# Antibody contacts around a loop glutamate of a cyclophilin-like domain

A loop glutamate is the most distinctive residue of this site on the target, a bacterial cyclophilin-like domain-containing protein. In the starting complex, basic side chains from both chains of an antibody Fv converge on it. To one side lie further loops, and to the other a patch of strands edged by a histidine.

Target sequence: MKLRLEVGNSRITASVIDSGTARDFLSLLPLQLRMGDLHRREKCAHLPRPLSESGTLTKNYEVGDLAYRLPEGDIAVFYRHDGQTVPTGLITIAKANSHLKALSAEGPVDVTIDLAK

Starting design: VH: QVQLVESGGGVVRPGRSLRLSCAASGFTFSDYKMNWVRQAPGKGLEWVAYIRHLGKYSYYRDSVKGRFTISRDDSKNTLYLQMNSLRTEDTAVYYCARTLYDEEIGSWNTRAMDVWGLGTTVTVSS VL: DIVMTQSPLSLSVTPGEPASISCRSSQSLLYFDGNYYLDWYLQKPGHSPQLLIYLASKRLSGVPDRFSGSGSGTEYTLKISRVEAEDVGVYYCMQGSGFPRTFGQGTKLEIK

This is the structural model for those sequences.
């Protein structure tokens, strides 16, 4: 199963990692989010409600990860690796392989997230 | 009518355990994030631990991590703090506190604590 | 950890006169959503803390309008336009932008 993230004229495709957290996220789609920058490595937005935390907890991320960011329960997309971990934890929802440069702009970006196709 | 009441404090020797309880009433407890905050005698406030609504994960200040466990039983409207391997520096009044939900902007992520209990005293001494 | 530094640590105010308390953070409290997660609490003698201001400037419902908060970045201020006897206590700032959450050391307000 795949997601698409639409950022301006760019489209990022991500493969879903199946979990209760991911299925709960999918139940929110489509989403129109204004995503703000955090640490010059990720774009974040609040979700309309908290998600199930039944997915696998990790402190590590890769460029292209779409993740549920703890403890506050925000959604994050990582576009750069800064050599740090996320000590409070992440639950990875999907992984994108390319085209993350669209997310590297300073300031907020508008992102539409929906199922691919 | 919104109320938090802590209990379970006492005097113990170092290395012992205590379990604090916080009974909630007057609101839908399961919808709220909850905190423990402590205050040593004559000192300022210190955040200790936090637990999400709906979530299983808990978050701690470094000095208590591995020794303290925050938990909740939503069916009993009760927040807990299990304190193991107590040290003299854990001596404090312990408050439970509810995270504010801001209805005006629809935010459940304010981090502010709008309702506090009266506190329960933990004294750890030889 | 984000260190929160309050100034002054103590002040004595004549009733009816203004008071101002500063709080400085070791790094910017600006969060990805454009908010500054900075709270102000009052702990009256013998009581638990009570929330006054959150999101740097937003007054909790029921808090008198003589209390106001301001600031951004690393510098924040609580102002009391006219101090009353019931305002006596210790004022704390707390940041929620970083993790763990951290308090300032407190400012004791007394009446002359």
């Amino acid at each position: 199963m795949k997601l698409r993230l639409e950022v301006g004229n760019s489209r990022i495709t991500a493969s879903v990692i199946d979990s209760g957290t991911a299925r709960d996220f999918l139940s929110l789609l489509p989403l129109q989010l204004r995503m703000g920058d955090l640490h010059r490595r990720e774009k974040c937005a609040h979700l309309p409600r908290p998600l199930s935390e039944s997915g696998t907890l990790t402190k590590n991320y890769e460029v292209g990860d779409l993740a549920y960011r703890l403890p506050e329960g925000d959604i994050a997309v990582f576009y750069r690796h800064d050599g740090q971990t996320v000590p409070t934890g992440l639950i990875t929802i999907a992984k994108a392989n390319s085209h993350l440069k669209a997310l590297s702009a300073e300031g907020p970006v508008d992102v539409t997230i929906d199922l691919a196709k | 009518q919104v109320q938090l009441v802590e209990s379970g404090g006492g005097v113990v020797r170092p290395g012992r355990s205590l379990r604090l309880s916080c009974a909630a009433s007057g609101f839908t407890f399961s919808d709220y994030k909850m905190n423990w905050v402590r205050q040593a005698p004559g000192k300022g406030l210190e955040w200790v631990a936090y637990i999400r609504h709906l979530g299983k994960y808990s978050y701690y200040r470094d000095s208590v991590k591995g020794r303290f466990t925050i938990s909740r039983d939503d069916s009993k409207n009760t927040l807990y703090l299990q304190m193991n391997s107590l040290r003299t520096e854990d001596t404090a009044v312990y408050y439970c506190a509810r995270t504010l939900y801001d209805e005006e902007i629809g935010s459940w992520n304010t981090r502010a604590m709008d309702v506090w209990g009266l506190g329960t005293t933990v004294t750890v001494s030889s | 950890d984000i260190v929160m530094t309050q100034s002054p640590l103590s002040l004595s105010v004549t009733p009816g006169e203004p008071a101002s308390i500063s709080c400085r953070s070791s790094q910017s409290l600006l969060y990805f959503d454009g908010n500054y997660y900075l709270d102000w609490y009052l702990q009256k003698p013998g009581h638990s803390p009570q929330l006054l201001i959150y999101l740097a400037s937003k007054r909790l419902s029921g808090v008198p309008d003589r209390f106001s908060g301001s600031g951004s970045g690393t510098e924040y201020t609580l102002k009391i336009s006219r101090v009353e006897a019931e305002d006596v206590g210790v004022y704390y700032c707390m940041q929620g932008s970083g993790f763990p959450r951290t308090f300032g050391q407190g400012t004791k307000l007394e009446i002359k």

Binder residues carry the prefix HC (heavy chain) or LC (light chain), and residues without a prefix belong to the target. Numbering is sequential along each chain and follows no antibody scheme. All structures and effects are computed rather than measured, each effect resting on how a structure prediction model scores the interface. Every candidate is built from, and compared with, the best design so far, called the reference.

## The histidine edge and the glutamate loops

The first candidate is LC F32Y + LC D33G, in CDR-L1. The ring of LC F32 lies across G36, L38, C44, A45, H46 and D74, while LC D33 rests against H46 and hydrogen-bonds to it. The pair is computed to be unfavorable and is not kept. No reliable pose emerges, so the cause is uncertain: the added hydroxyl, the missing carboxylate or both could be responsible.

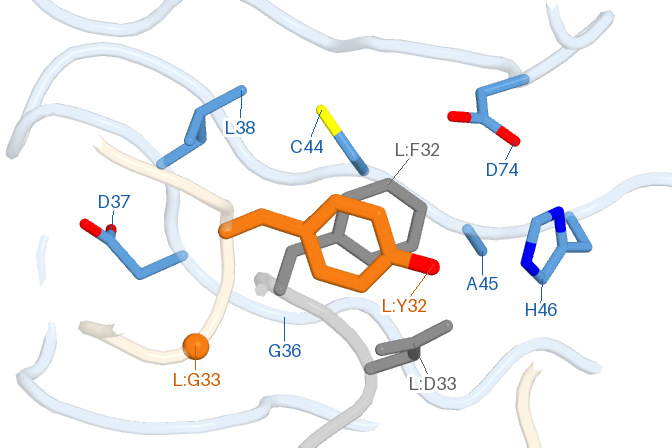
LC F32Y + LC D33G near target L38, C44, H46 and D74, with old side chains in gray, new ones in orange and target residues in blue. The close-ups each come from a single predicted structure, whose polar contacts are dashed; the text goes by what most predictions agree on, which may be fewer bonds.

HC R52M + LC D33S alters the same partner of H46, together with a CDR-H2 arginine that forms a salt bridge with E53 and hydrogen-bonds to Y68 and the backbone of P71 and E72. The result is a large predicted loss, and the reference stands. The binder cannot be placed with confidence. Methionine cannot reproduce the arginine's polar bonds, but its share of the loss is not separable from the serine's.

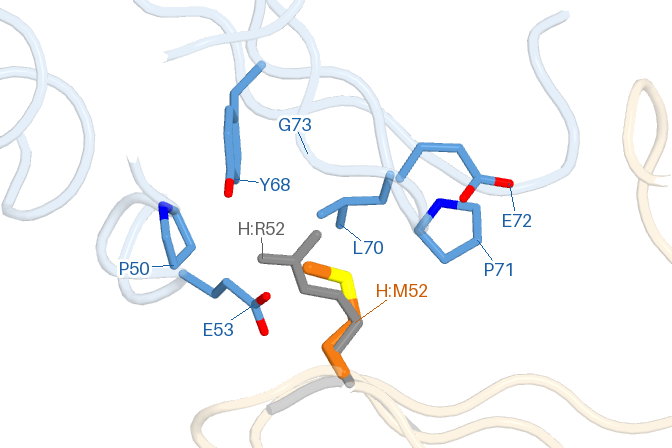
HC R52M among target E53, Y68, P71 and E72.

HC N109T replaces a CDR-H3 asparagine that leans on E72. This candidate is superior by the score and becomes the reference. The threonine sits against H46 instead, and HC R52 stops packing against E53 while keeping its salt bridge. A small branched side chain may fit well beside the histidine ring in this setting, though the contacts establish no general preference.

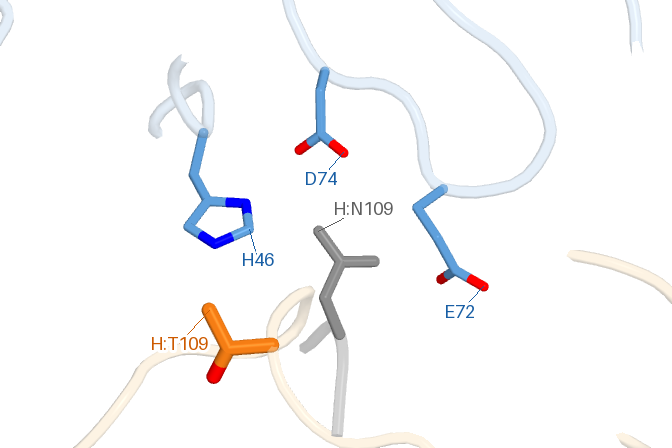
HC N109T beside target H46, E72 and D74.

In HC L54V + LC F32M, the CDR-H2 leucine being replaced only grazes P50, whereas the phenylalanine covers G36, C44, A45, H46 and D74. The combination is predicted to diminish binding sharply and is discarded. It yields no trustworthy pose. Exchanging a flat, extensively engaged ring for a flexible chain is a plausible cause, although the valine may contribute.

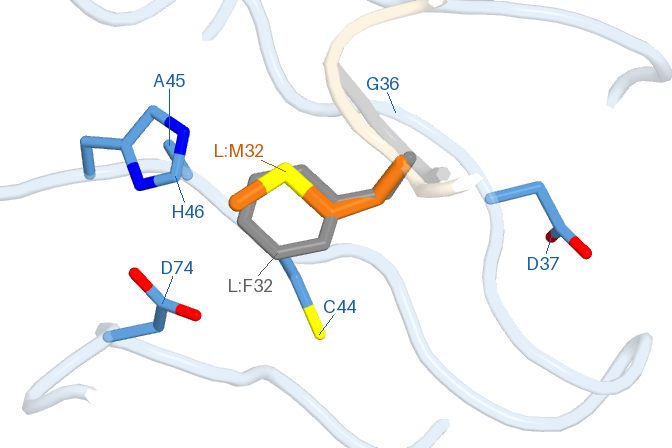
LC F32M over target G36, C44, A45, H46 and D74.

## The proline contact, the base of CDR-H3 and the strand patch

HC H53Q changes a CDR-H2 histidine that lies against P50. The score is essentially unmoved, and the histidine stays. Glutamine makes only glancing contact with the proline, HC R52 regains its packing against E53, and HC K56 loses its backbone hydrogen bond to that residue. These small shifts may offset one another.

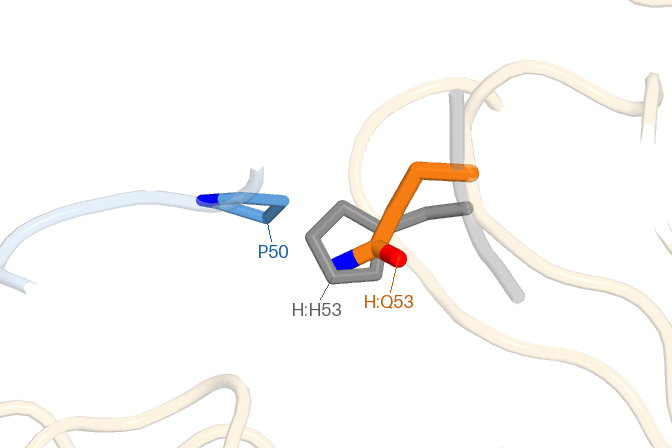
HC H53Q next to target P50.

HC T99G removes a side chain at the base of CDR-H3 that has no persistent contact with the target. It is computed to be neutral and is not adopted. The glycine is likewise out of contact, consistent with a position that contributes little to the interface.

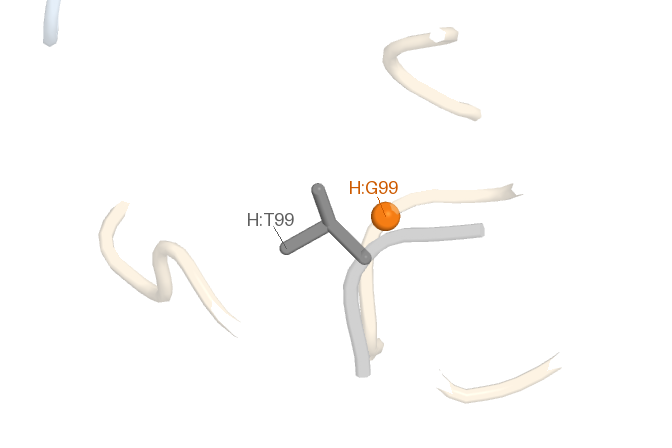
HC T99G, with no target residue near enough to be drawn.

LC F32Y next appears alone, adding a hydroxyl to the ring that covers G36, C44, A45, H46 and D74. It is inferior by the score, so phenylalanine is retained. Tyrosine hydrogen-bonds to H46 and D74 but no longer packs against H46, and the backbone bond from HC K56 to E53 disappears. The new bonds probably fail to repay the cost of desolvating the hydroxyl and disturbing the ring's fit. Added hydrogen bonds need not improve an interface.

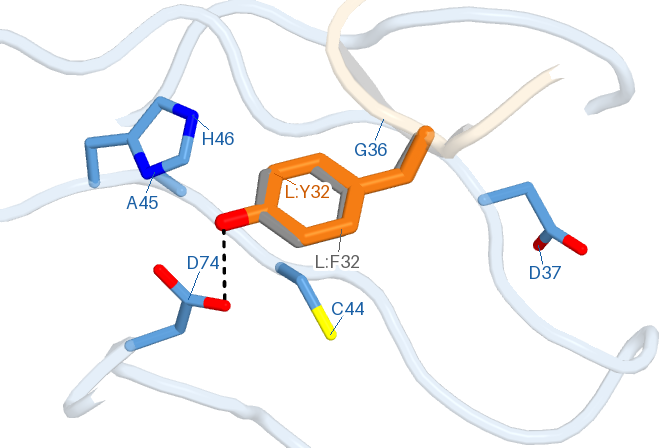
LC F32Y against target G36, C44, A45, H46 and D74.

## CDR-H2 and the loops from P50 to E72

HC R52A + LC S97L truncates the arginine that pairs with E53 and hydrogen-bonds to Y68, and enlarges a CDR-L3 serine that has no stable target contact. The pair is predicted to boost binding, and both mutations are carried forward. Neither new side chain engages the target steadily. HC Y59 gains a hydrogen bond to the T88 backbone, while the HC K33 salt bridge to E72 and the HC K56 bond to E53 are lost. These contacts do not readily explain the gain. Removing a bulky residue may let CDR-H2 settle differently, and the arginine's bonds are evidently dispensable here, so their absence alone is unlikely to explain the earlier methionine result.

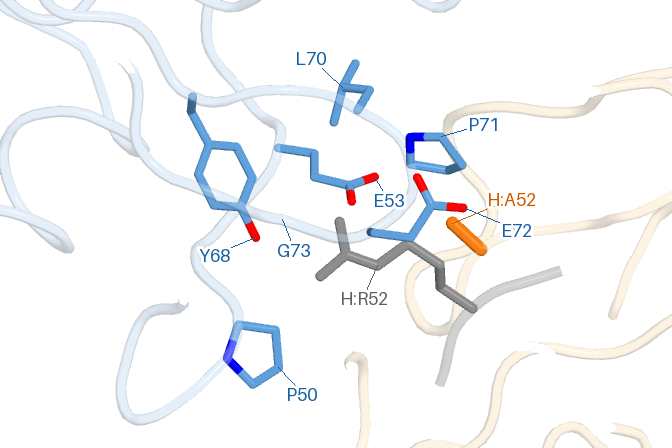
HC R52A among target E53, Y68, P71 and E72.

HC Y50I + HC T109E replaces a tyrosine resting on P71 and the threonine resting on H46. A predicted gain makes this the new reference. The isoleucine only brushes P71, and the glutamate sits near the like charge of E72, so neither is an obvious asset. Nearby, however, HC Y57 reaches P71, and both it and HC K56 gain backbone hydrogen bonds with E53. HC Y59 gives up P71 and its bond to T88, and HC W108 leaves P50. The benefit may come from a reseating of CDR-H2, with neither mutation isolated as the cause.

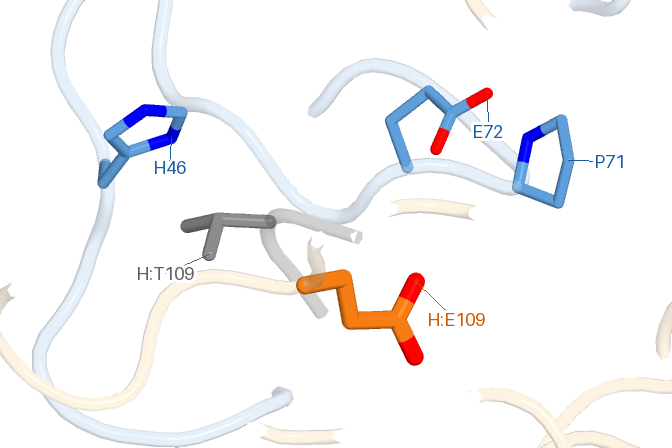
HC T109E near target H46, P71 and E72.

HC H53Q is now made in this reference, where the histidine still lies against P50. It is computed to be strongly unfavorable and is dropped. No dependable pose is available to show why. Because the same mutation is neutral in the earlier background, the remodelled loop may rely more on this histidine once HC R52 and HC Y50 are gone.

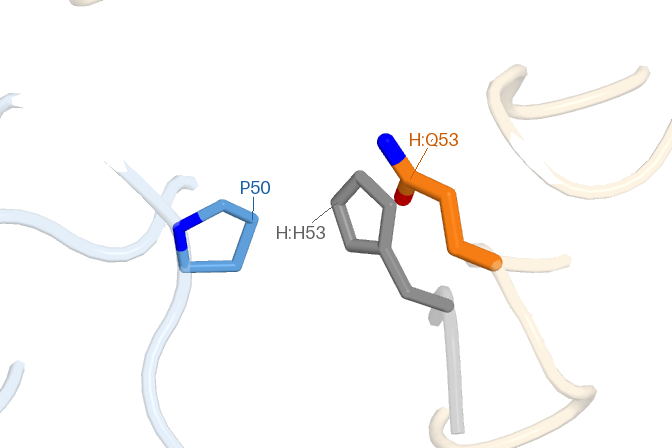
HC H53Q and target P50.

HC L54R + LC Y37N exchanges a leucine that now packs against S52 and E53, and a CDR-L1 tyrosine at the fringe of H46. The candidate is far inferior by the score, leaving the reference unchanged. Neither replacement holds a contact with the target. HC W108 moves from H46 to R49 and P50, and HC K56 loses its bond to E53. Lost packing on either flank could account for the result, and the arginine finds no salt bridge with E53 in return.

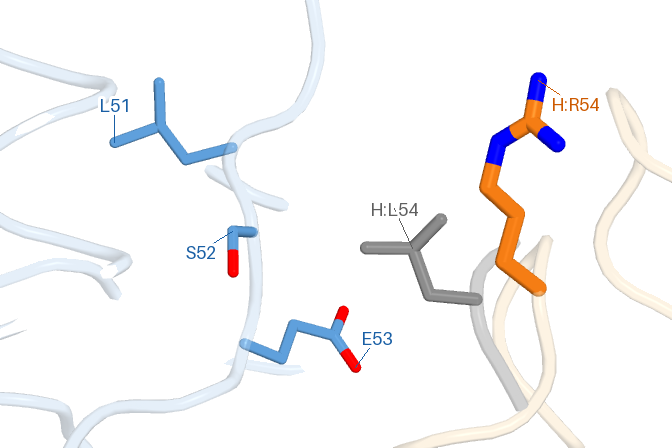
HC L54R alongside target L51, S52 and E53.

## The light-chain aromatics and the T88 loop

HC Y59F + LC F32I takes the hydroxyl from a tyrosine lying on T88 and removes the ring that spans the strand patch and H46. A large predicted loss follows, and neither mutation is kept. The pose is too uncertain to interpret. Still, every candidate that replaces LC F32 fares worse than its reference, suggesting that the patch prefers a flat, nonpolar ring.

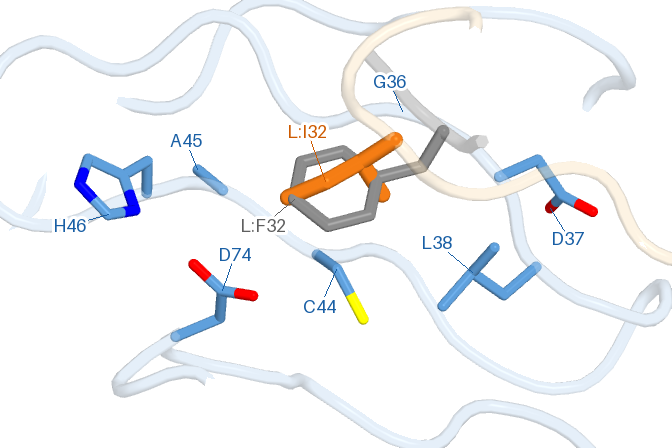
LC F32I over target G36, L38, C44, A45, H46 and D74.

The next candidate is HC E109N + LC Y31D + LC L97P + LC F99Y. Beforehand, HC E109 lies close to E72, LC Y31 touches L38 and hydrogen-bonds to D74, LC L97 has no lasting contact, and LC F99 packs against P71 and T88. The set is computed to be favorable and is adopted whole. The restored HC N109 lies against H46 and hydrogen-bonds to H46, D74 and the E72 backbone. LC Y99 keeps the ring's contacts and adds packing and a hydrogen bond with E72. LC D31 merely skims L38, LC P97 stays out of contact, and HC W108 shifts from H46 to P50. Relief of charge repulsion and better polar pairing around E72 are likely contributors, although no single mutation can be credited.

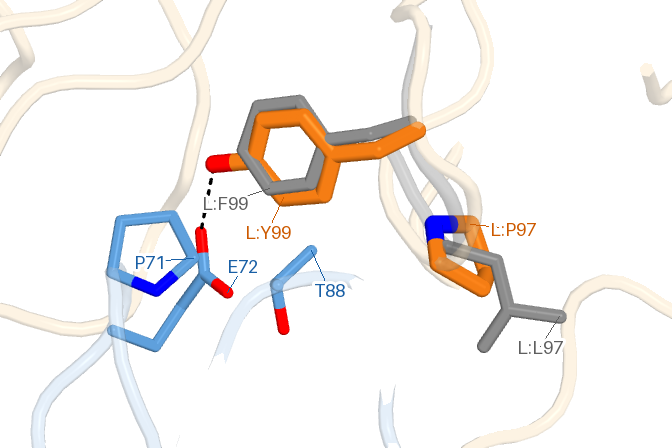
LC F99Y + LC L97P near target P71, E72 and T88.

## The surroundings of E53 and P71

HC L54F enlarges the leucine that rests on S52 and E53. Predicted binding is about the same, so leucine remains. The ring extends its reach to P50 and L51, and HC R111 gains a salt bridge with E72, but HC H53 loses a hydrogen bond to E53 and HC N109 trades its bond to the E72 backbone for packing. The gains and losses appear to balance at a position with room for a larger hydrophobic residue.

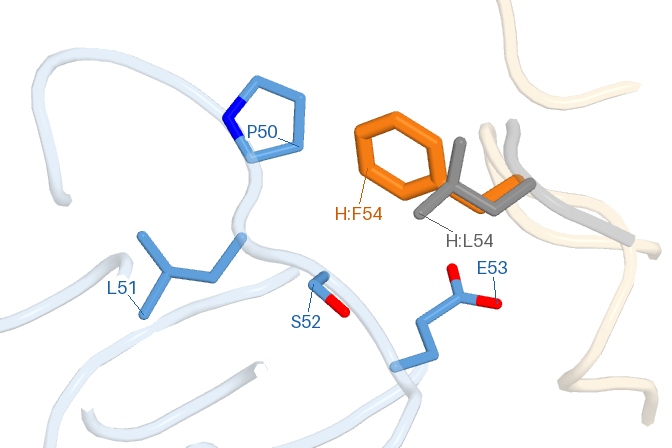
HC L54F along target P50, L51, S52 and E53.

HC H53F + LC Y37N replaces the histidine, which here both touches P50 and hydrogen-bonds to E53, and the tyrosine bordering H46. The pair is predicted to diminish binding greatly and is set aside. Phenylalanine preserves the proline contact but cannot bond to E53, and the asparagine makes no steady contact. A regained salt bridge between HC K33 and E72 does not compensate. The missing hydrogen bond may matter, yet both candidates containing LC Y37N do very poorly, so that tyrosine may have a supporting role that its slight contact conceals.

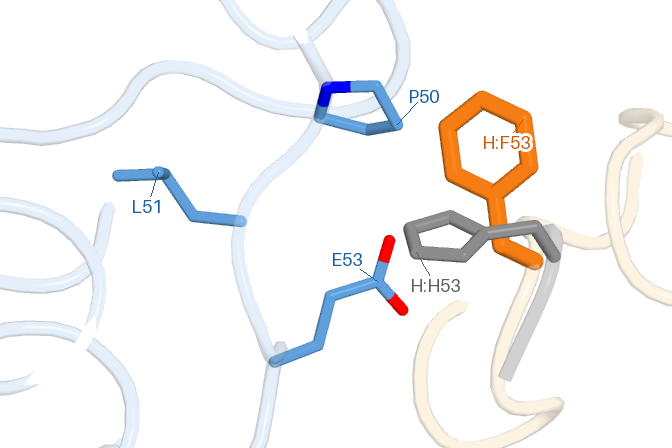
HC H53F beside target P50, L51 and E53.

HC I50Y + HC A52R + HC T99G + HC N109S returns two CDR-H2 positions to their starting residues and alters two in CDR-H3. In the reference, HC I50 touches P71, HC A52 touches E53, HC T99 has no steady partner, and HC N109 bonds to H46, D74 and the E72 backbone. By the score the candidate is markedly inferior, and it is rejected. The tyrosine lies on P71 and the arginine recovers its bonds to E53 and Y68, but HC H53 loses its bond to E53 and HC L54 leaves S52. The serine only packs against E72. Crowding of CDR-H2 and loss of the asparagine's network are both reasonable explanations.

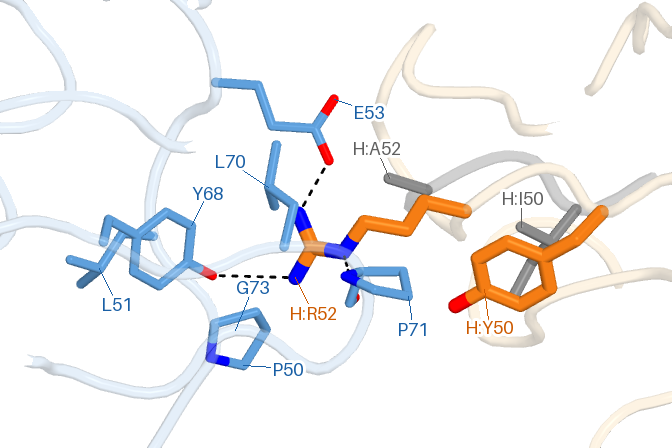
HC A52R + HC I50Y among target E53, Y68, L70 and P71.

HC A52N + HC Y57I + LC D33N + LC Y99H spans the interface. The alanine touches E53, and HC Y57 lies across E53, L57, L70, P71 and T88 while bonding to the T88 backbone. LC D33 bonds to H46, and LC Y99 covers P71 and T88 and bonds to E72. The outcome is a large predicted loss, and the reference is retained. With no credible pose, the cause cannot be assigned, although removing the broadly engaged HC Y57 ring is one plausible source.

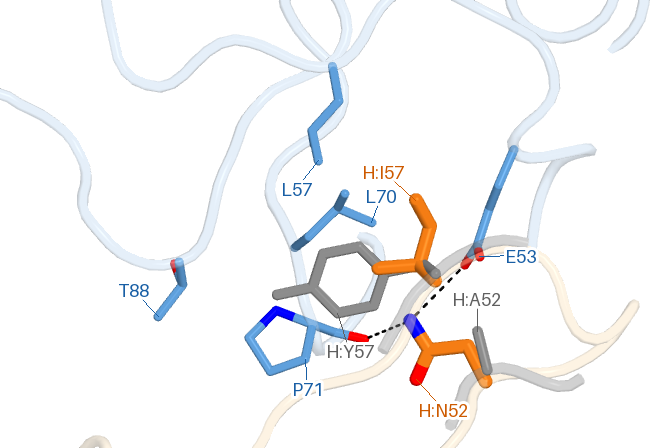
HC Y57I + HC A52N near target E53, L57, L70, P71 and T88.

## The interface as a whole

The best design overall is the reference established by HC E109N + LC Y31D + LC L97P + LC F99Y. It is far superior to the start by the score, and its interface is predicted with confidence. Its net difference from the start is HC Y50I + HC R52A + LC Y31D + LC S97P + LC F99Y.

Final design: VH: QVQLVESGGGVVRPGRSLRLSCAASGFTFSDYKMNWVRQAPGKGLEWVAIIAHLGKYSYYRDSVKGRFTISRDDSKNTLYLQMNSLRTEDTAVYYCARTLYDEEIGSWNTRAMDVWGLGTTVTVSS VL: DIVMTQSPLSLSVTPGEPASISCRSSQSLLDFDGNYYLDWYLQKPGHSPQLLIYLASKRLSGVPDRFSGSGSGTEYTLKISRVEAEDVGVYYCMQGPGYPRTFGQGTKLEIK

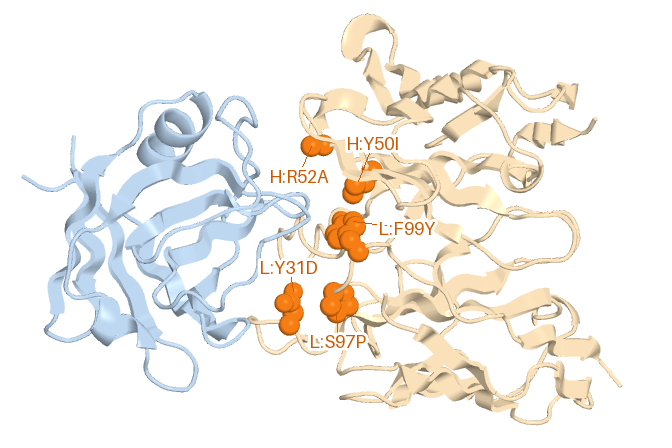
The whole final complex, with the target in pale blue, the binder in pale orange and side chains that differ from the start as orange spheres.

On the strand patch, the predictions favor phenylalanine at LC 32, with LC D33 beside it bonding to H46. Around E72 they favor hydrogen-bond donors and a complementary charge, supplied by LC Y99, HC N109 and LC R101. The choice at HC 109 depends on context, since threonine outranks asparagine in the starting background.

Along the loops bearing E53 and P71, the favored arrangement has compact nonpolar residues at HC 50 and HC 52, histidine at HC 53, and leucine or phenylalanine at HC 54. HC Y57 and HC Y59 provide aromatic cover from L57 across to T88. Several of these preferences rest on combined mutations and are correspondingly less certain.

The predictions argue against replacing LC F32, even with tyrosine, and against changing HC H53 once its neighbors are small. More tentatively, they disfavor removing LC D33, LC Y37 or HC Y57, placing arginine at HC 54, and restoring bulk at HC 50 and HC 52. On this surface, an added salt bridge or hydrogen bond is not expected to improve binding if it disturbs the packing around it.